Interviewer: The target is the acyl-CoA thioester hydrolase YbgC from Enterobacteriaceae.

Target sequence: MVYHASYVAFYERARTEMLRHHHFSQQVLLAERVAFVVRKMTLEYYAPARLDDMLEVQTEITSMRGTALVFTQRIVNAENTLLNEAEVLIVCVDPTQNEASCAS

Starting nanobody, numbered sequentially along its chain: QVQLVESGGGLVQPGGSLRLSCAASGFTDPIDVWGWYRQAPGKQRELVARFYSGGSTDYADSVKGRFTISGDNAKNTVYLQMNSLKPEDTAVYYCNARIIFRGGITISINYWGQGTQVTVSS

Predicted complex (target, then binder):
């Protein structure tokens, strides 16, 4: 059985890959020193995964507003059975401040 | 900026034909799977056709023999030729591009276009 917290780590890896390839201005991200912070994560557990399962983490952005992103993510097994689904709210913050204060 | 732009939708009479196009721009990785999906009012989004980078294709049973998906690698574009259209084909058609990173777990990044309306009406 895959430990339920492992799904969070799998989802995080997938979001990192997508943000790296998503066409935000790389200069804005580097120059502005913007951090992406998980504000909220909601998971639905539909079926258990086995240790030997070949898992696929599917990732897409379903909403983008100013400095907030919503990701919809799913984990399926090799039979394309849905095991887990997540909705993740990401906010953009200035590392020197505590609020979602991003250069737009 | 990563972008998928659909075109070619419209109003057509039953038995008619339409050709949808989806152009991809801003991608830094090869697109592994192209897809056309559709969503009719009150229904869930459903697969219509897939085009794999190796050249193979999949079709939903409801469109086999009438629809053809094809790709043009030079233009980074996928097409859906829709022939013998029926009122049941009325829907918003969405382009999907999937980039796959394989490893201990597989990561699939999905991008969607804005959709193009297809209406088949007598």
């Amino acid at each position: 059985m895959v430990y339920h917290a492992s799904y969070v780590a799998f989802y995080e890896r997938a979001r990192t890959e997508m943000l790296r390839h998503h066409h935000f201005s790389q200069q804005v991200l580097l120059a502005e020193r913007v951090a992406f912070v998980v504000r909220k994560m909601t998971l639905e557990y539909y079926a258990p995964a086995r240790l030997d399962d070949m898992l696929e983490v599917q990732t897409e952005i379903t909403s983008m507003r100013g400095t907030a992103l919503v990701f919809t993510q799913r984990i399926v097994n090799a039979e394309n059975t849905l095991l887990n689904e997540a909705e993740v709210l990401i906010v953009c913050v200035d590392p020197t401040q505590n609020e979602a204060s991003c250069a737009s | 900026q990563v972008q998928l732009v659909e075109s070619g939708g419209g109003l057509v009479q039953p038995g008619g034909s339409l050709r949808l196009s989806c152009a991809a721009s801003g991608f830094t990785d090869p697109i592994d799977v192209w897809g056309w999906y559709r969503q009719a009012p009150g229904k869930q989004r459903e697969l219509v056709a897939r085009f794999y980078s190796g050249g193979s294709t999949d079709y939903a049973d409801s469109v086999k023999g009438r629809f053809t998906i094809s790709g043009d690698n030079a233009k980074n574009t996928v097409y859906l030729q829709m022939n013998s259209l029926k009122p049941e084909d009325t829907a918003v058609y969405y382009c999907n591009a999937r980039i796959i990173f394989r490893g201990g777990i597989t990561i699939s990044i999905n991008y969607w276009g804005q959709g193009t309306q297809v209406t088949v009406s007598s």

Designer: Every structure and binding outcome here comes from computation rather than measurement.

Interviewer: Is S to N at position 108 of the binder predicted to strengthen binding?

Designer: No, predicted binding gets far weaker. The binder's S108 hydrogen-bonds to target E56, rests against E56 and Q58, and pairs its backbone with V57 and T59. Asparagine yields no reliable bound structure, perhaps because it is too large here. The starting design remains the current lead.

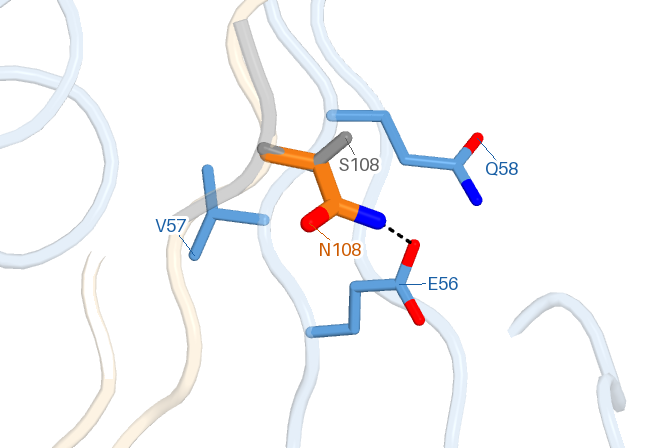
S to N at binder position 108, with the old side chain gray, the new one orange, and target E56, V57 and Q58 blue. The close-ups each come from a single predicted structure, whose polar contacts are dashed; only those that persist from model to model count as bonds in the text.

Interviewer: After F to N at position 101, I to M at 109 and Y to H at 111, how well should it bind?

Designer: Much less well, the prediction says. Originally, F101 grazes target E17, I109 lies against M18 and T59, and Y111 also meets M18. The variant cannot be placed with confidence. Poorer hydrophobic cover for M18 may contribute, but no single change can be blamed.

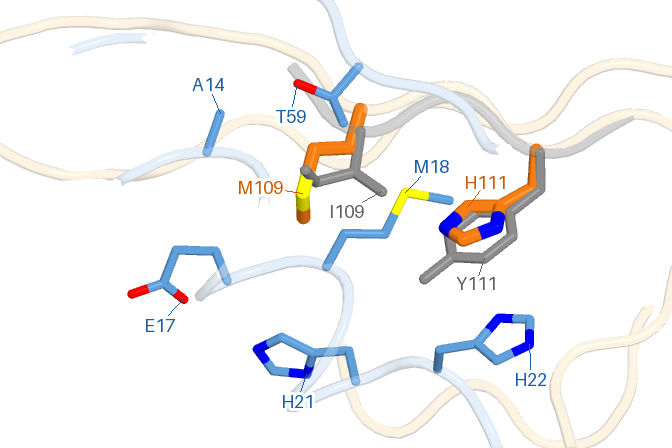
I to M at position 109 and Y to H at 111, overlaid on the earlier pose near target M18 and T59.

Interviewer: Does Y to R at position 111 lose or gain predicted affinity?

Designer: It loses predicted affinity. The tyrosine ring leans on target M18, while arginine gives no dependable pose. A flexible, charged side chain is probably a poor partner for that nonpolar methionine.

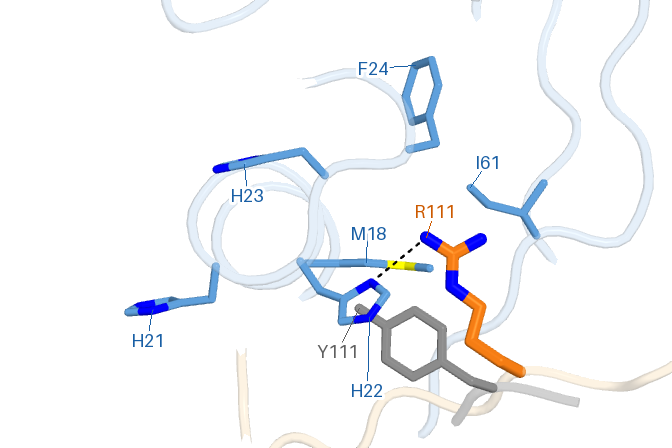
Y to R at position 111, near target M18, H21 and H22.

Interviewer: Do I to V at position 105 and I to D at 107 represent an improvement?

Designer: No, a predicted regression. I105 contacts target F10, and I107 sits against R13 and A14, all helical residues. Valine trims the nonpolar surface and aspartate replaces it with charge, so either could explain why the variant's placement is uncertain.

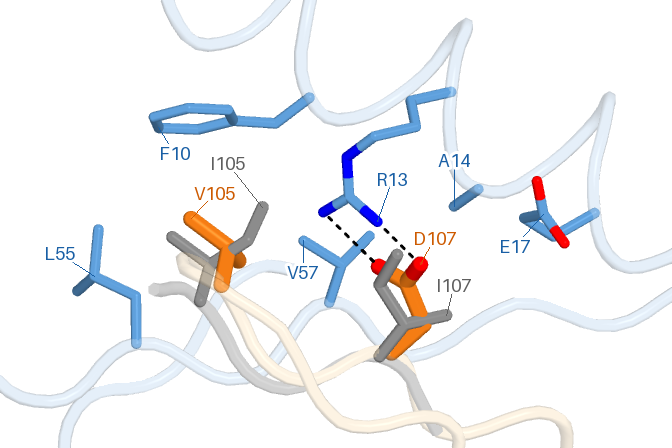
I to V at position 105 and I to D at 107, near target F10, R13 and A14.

Interviewer: Is I to A at position 105 good or bad news?

Designer: Bad news: modelled binding suffers badly, and no convincing complex emerges. Alanine removes most of the side chain that meets target F10, suggesting that this hydrophobic contact matters.

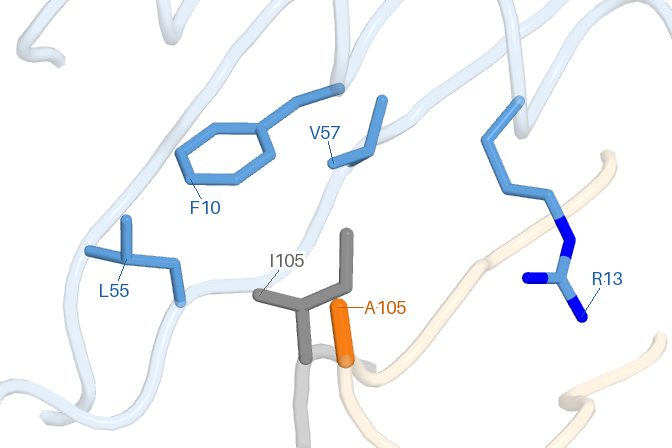
I to A at position 105, near target F10, R13, L55 and V57.

Interviewer: Is F to W at position 101 an improvement over the current lead?

Designer: No, it's predicted to be a large step backward, with no trustworthy pose. F101 only brushes target E17, so losing that contact hardly explains it. The larger indole ring may simply lack room.

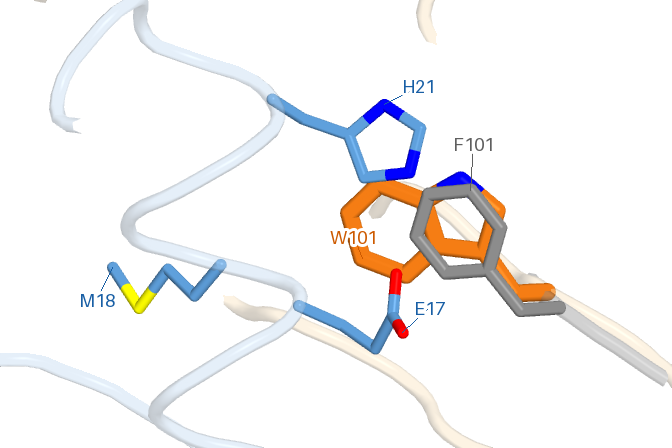
F to W at position 101, near target E17, M18 and H21.

Interviewer: Do T to S at position 106, I to V at 107 and Y to L at 111 strengthen predicted binding?

Designer: No, computed binding weakens sharply. T106 pairs its backbone with target L55 and V57 and touches E56, while I107 meets R13 and A14, and Y111 meets M18. Each replacement is smaller, so their combined loss of packing may be why no clear pose appears.

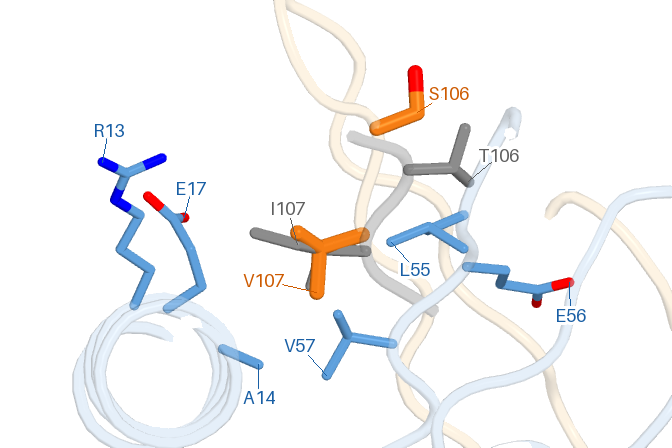
T to S at position 106 and I to V at 107, overlaid on the earlier pose near target R13, A14 and E56.

Interviewer: With D to S at position 29, R to I at 98 and S to G at 108, how well should it bind?

Designer: It's expected to bind far less well, and its placement is unresolved. D29 and R98 only skim target H21 and E56, respectively. Glycine at 108 removes the hydroxyl beside E56 and makes the backbone more flexible. That is a plausible cause, though the changes aren't separated.

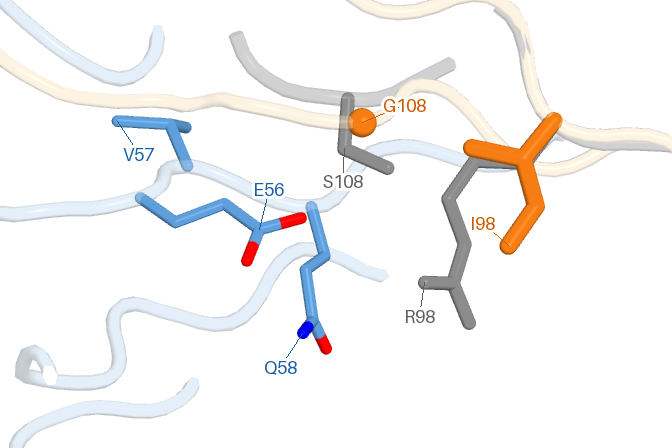
S to G at position 108 and R to I at 98, overlaid on the earlier pose near target E56, V57 and Q58.

Interviewer: Does T to Y at position 106 lose or gain modelled affinity?

Designer: It loses a great deal in the prediction, leaving no reliable complex. Threonine branches at its beta carbon, which suits the extended backbone that pairs with target L55 and V57. Tyrosine lacks that branch, and its ring may crowd the space by E56.

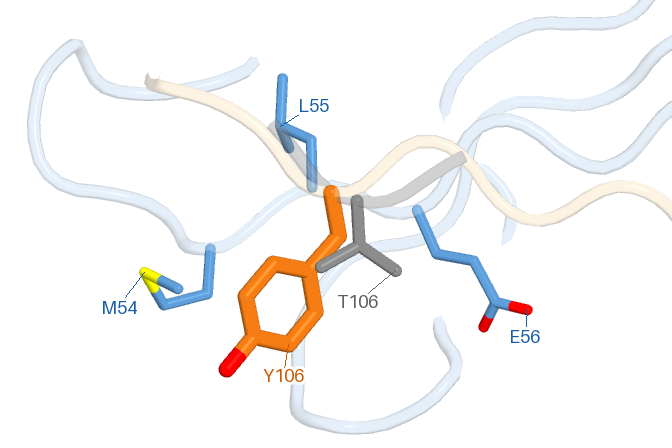
T to Y at position 106, near target M54, L55 and E56.

Interviewer: Do G to R at position 26, T to I at 106 and I to L at 109 represent an improvement?

Designer: Yes, a predicted improvement, and all three carry forward into the current lead. I106 keeps the backbone bonds to target L55 and V57 and the E56 contact, and now reaches M54. Isoleucine preserves beta branching while offering that methionine more nonpolar surface. L109 stays on target M18 and trades T59 for E17. Position 26 makes no lasting contact before or after. Better packing is a likely reason, but no change is isolated.

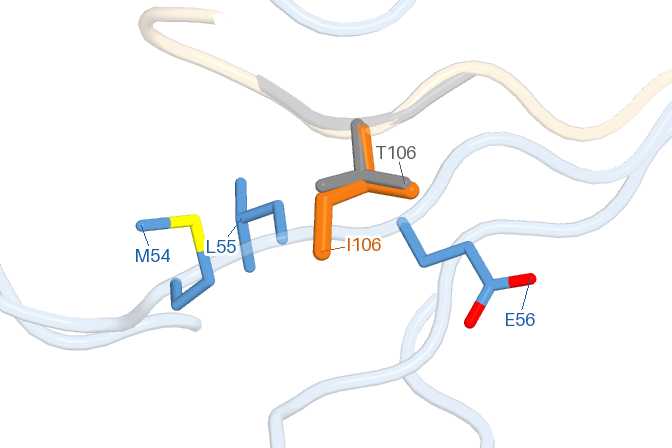
T to I at position 106, near target M54, L55 and E56.

Interviewer: Are R to L at position 26, I to P at 106 and I to F at 107 good or bad news?

Designer: Bad news: predicted binding falls steeply, without a credible pose. Proline lacks the amide hydrogen needed for full backbone pairing with target L55 and V57. Phenylalanine might also crowd target R13 and A14, where I107 fits. R26 has no steady contact to lose.

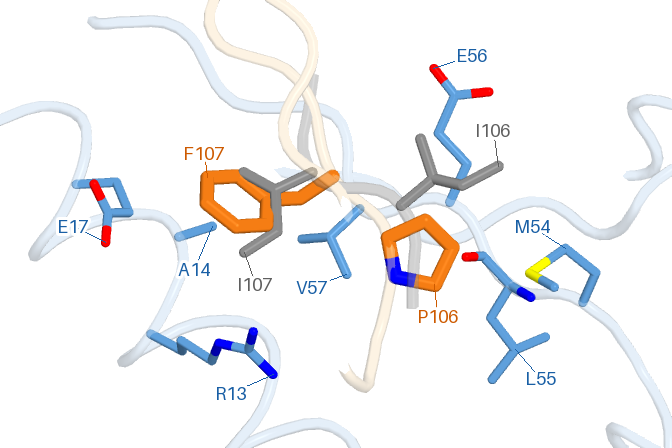
I to P at position 106 and I to F at 107, overlaid on the earlier pose near target R13, A14, L55 and V57.

Interviewer: Do R to K at position 26, L to P at 109 and Y to M at 111 improve on the current lead?

Designer: No, they're a major predicted setback, and the bound arrangement is unclear. R26 has no stable target partner, but L109 rests on target E17 and M18, and Y111 on M18. Proline could distort the strand between two backbone-paired neighbours, while methionine gives up an aromatic face.

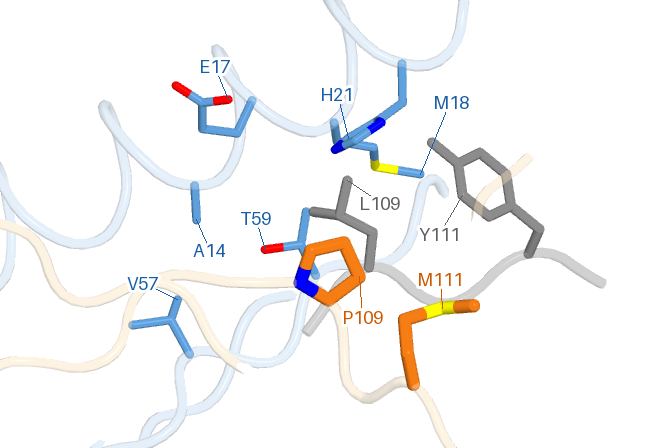
L to P at position 109 and Y to M at 111, near target E17, M18 and T59.

Interviewer: On the current lead, does S to N at position 108 strengthen predicted binding?

Designer: No, it's again predicted to be far weaker, with no dependable structure. Serine still hydrogen-bonds to target E56 and nestles against Q58. The same result in two backgrounds suggests a close fit that a bulkier amide cannot match.

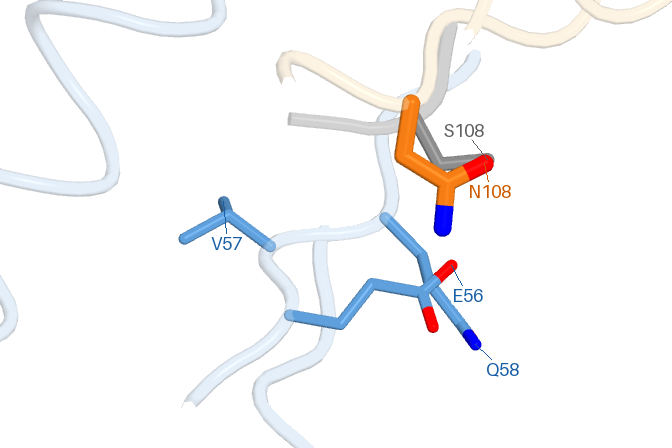
S to N at position 108, overlaid on the earlier pose near target E56, V57 and Q58.

Interviewer: After D to N at position 29 and S to D at 108, how well should it bind?

Designer: Far less well, by prediction, and it can't be reliably positioned. In the current lead, D29 touches and hydrogen-bonds to target H21, which removing its charge might disturb. Aspartate at 108 would put a negative charge beside serine's partner, target E56, and probably repel it. Either change could contribute.

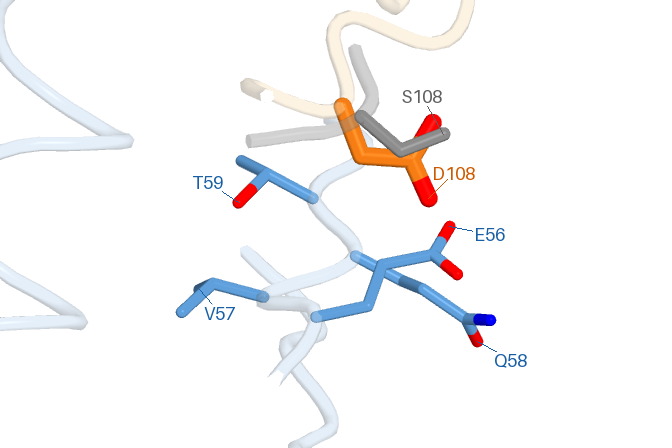
S to D at position 108, overlaid on the earlier pose near target E56, V57, Q58 and T59.

Interviewer: With N to Y at position 110 and Y to W at 111, is predicted affinity lost or gained?

Designer: It gains predicted affinity, and both changes join the current lead. Y110 retains the backbone bond to target T59 and adds packing against Q58. Where Y111 meets M18, W111 also covers H21 and H22 and hydrogen-bonds to H22. Its broad ring seems suited to this patch of methionine and histidines. Elsewhere, binder V2 and T28 now touch target H23, with T28 forming a hydrogen bond. The credit belongs to the pair.

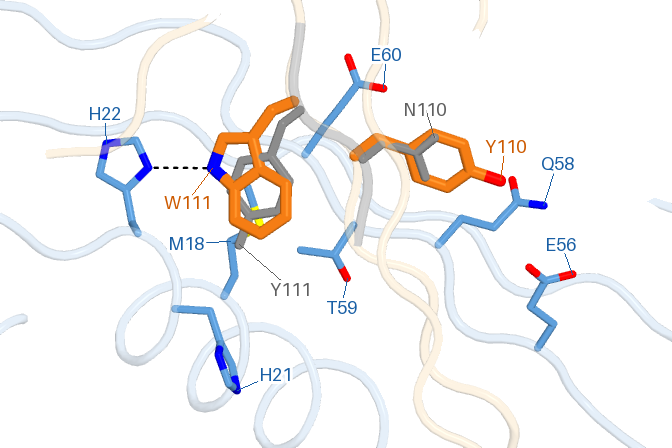
N to Y at position 110 and Y to W at 111, near target M18, H21, H22, Q58 and T59.

Interviewer: Does F to L at position 101 represent an improvement?

Designer: Yes, modelled binding improves, making this design the current lead. Before the change, F101 lies against target H21. Leucine contacts both E17 and H21, and binder I99 now reaches H21 too. A smaller hydrophobic side chain may let the loop settle more snugly against the helix.

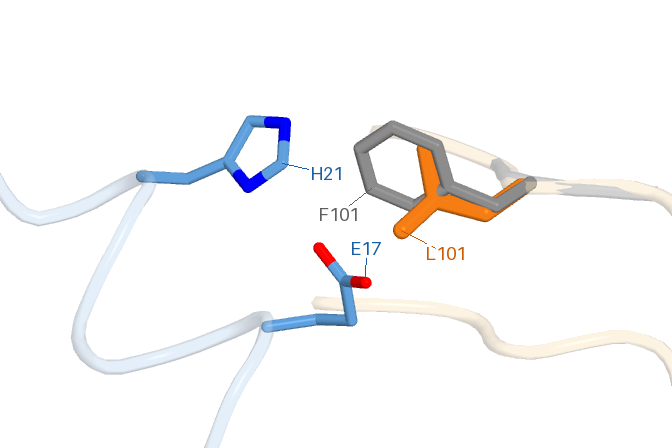
F to L at position 101, near target E17 and H21.

Interviewer: Is L to I at position 101 good or bad news?

Designer: It's neutral news: predicted binding is about the same, so the current lead keeps leucine. Isoleucine holds on to target E17 but lets go of H21. Compact size may matter more here than that particular histidine contact.

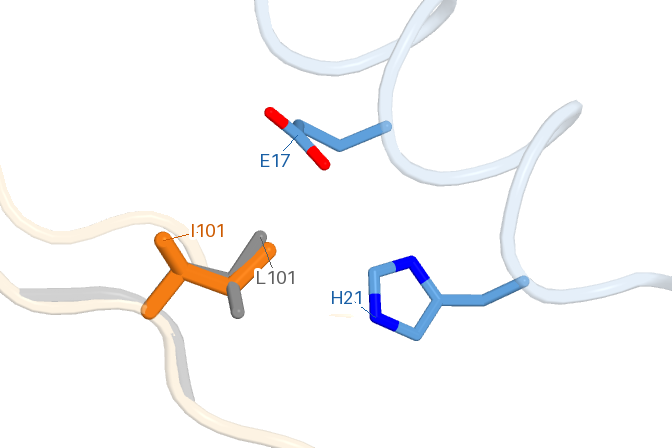
L to I at position 101, near target E17 and H21.

Interviewer: Which design comes out best overall?

Designer: The one carrying G to R at position 26, F to L at 101, T to I at 106, I to L at 109, N to Y at 110 and Y to W at 111. It's predicted to bind far better than the starting nanobody, with a confidently modelled interface.

Final sequence: QVQLVESGGGLVQPGGSLRLSCAASRFTDPIDVWGWYRQAPGKQRELVARFYSGGSTDYADSVKGRFTISGDNAKNTVYLQMNSLKPEDTAVYYCNARIILRGGIIISLYWWGQGTQVTVSS

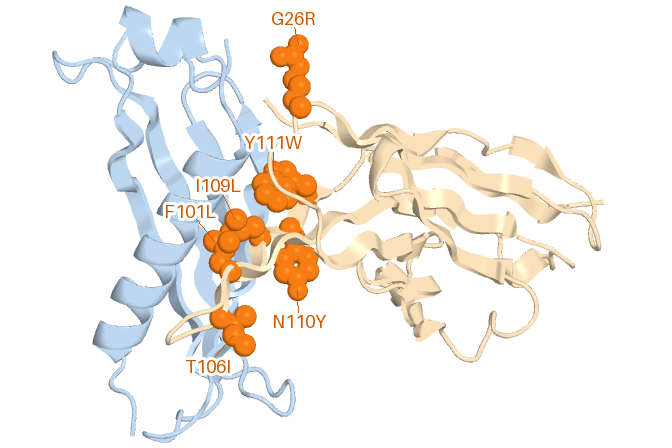
The final complex, with the target pale blue, the binder pale orange and side chains that differ from the start as orange spheres.

Interviewer: What does this target want from a binder?

Designer: The predictions favor a CDR3, the nanobody's third binding loop, that runs alongside the target's strand. Binder positions 106, 108 and 110 pair their backbones with target L55, V57 and T59, and framework W112 hydrogen-bonds to target E60. The favored side chains are beta-branched isoleucine at 106 by target M54, small serine at 108 by E56, and tyrosine at 110 by Q58.

Against the target's helical surface, they favor hydrophobic residues: isoleucines at 105 and 107 for F10 and A14, leucine at 109 for E17, M18 and H21, and tryptophan at 111 for M18, H21 and H22. Position 101 suits leucine or isoleucine. Binder Q1, V2, T28, D29 and I99 complete the contacts with target H21 through H23. The gains involving 106, 109, 110 and 111 come from combined changes, so those individual preferences are less certain.

The predictions argue against replacing S108, shrinking 105 to alanine, or placing tryptophan at 101, tyrosine at 106 or arginine at 111. More tentatively, they disfavor charge at 107 and proline within the paired strand.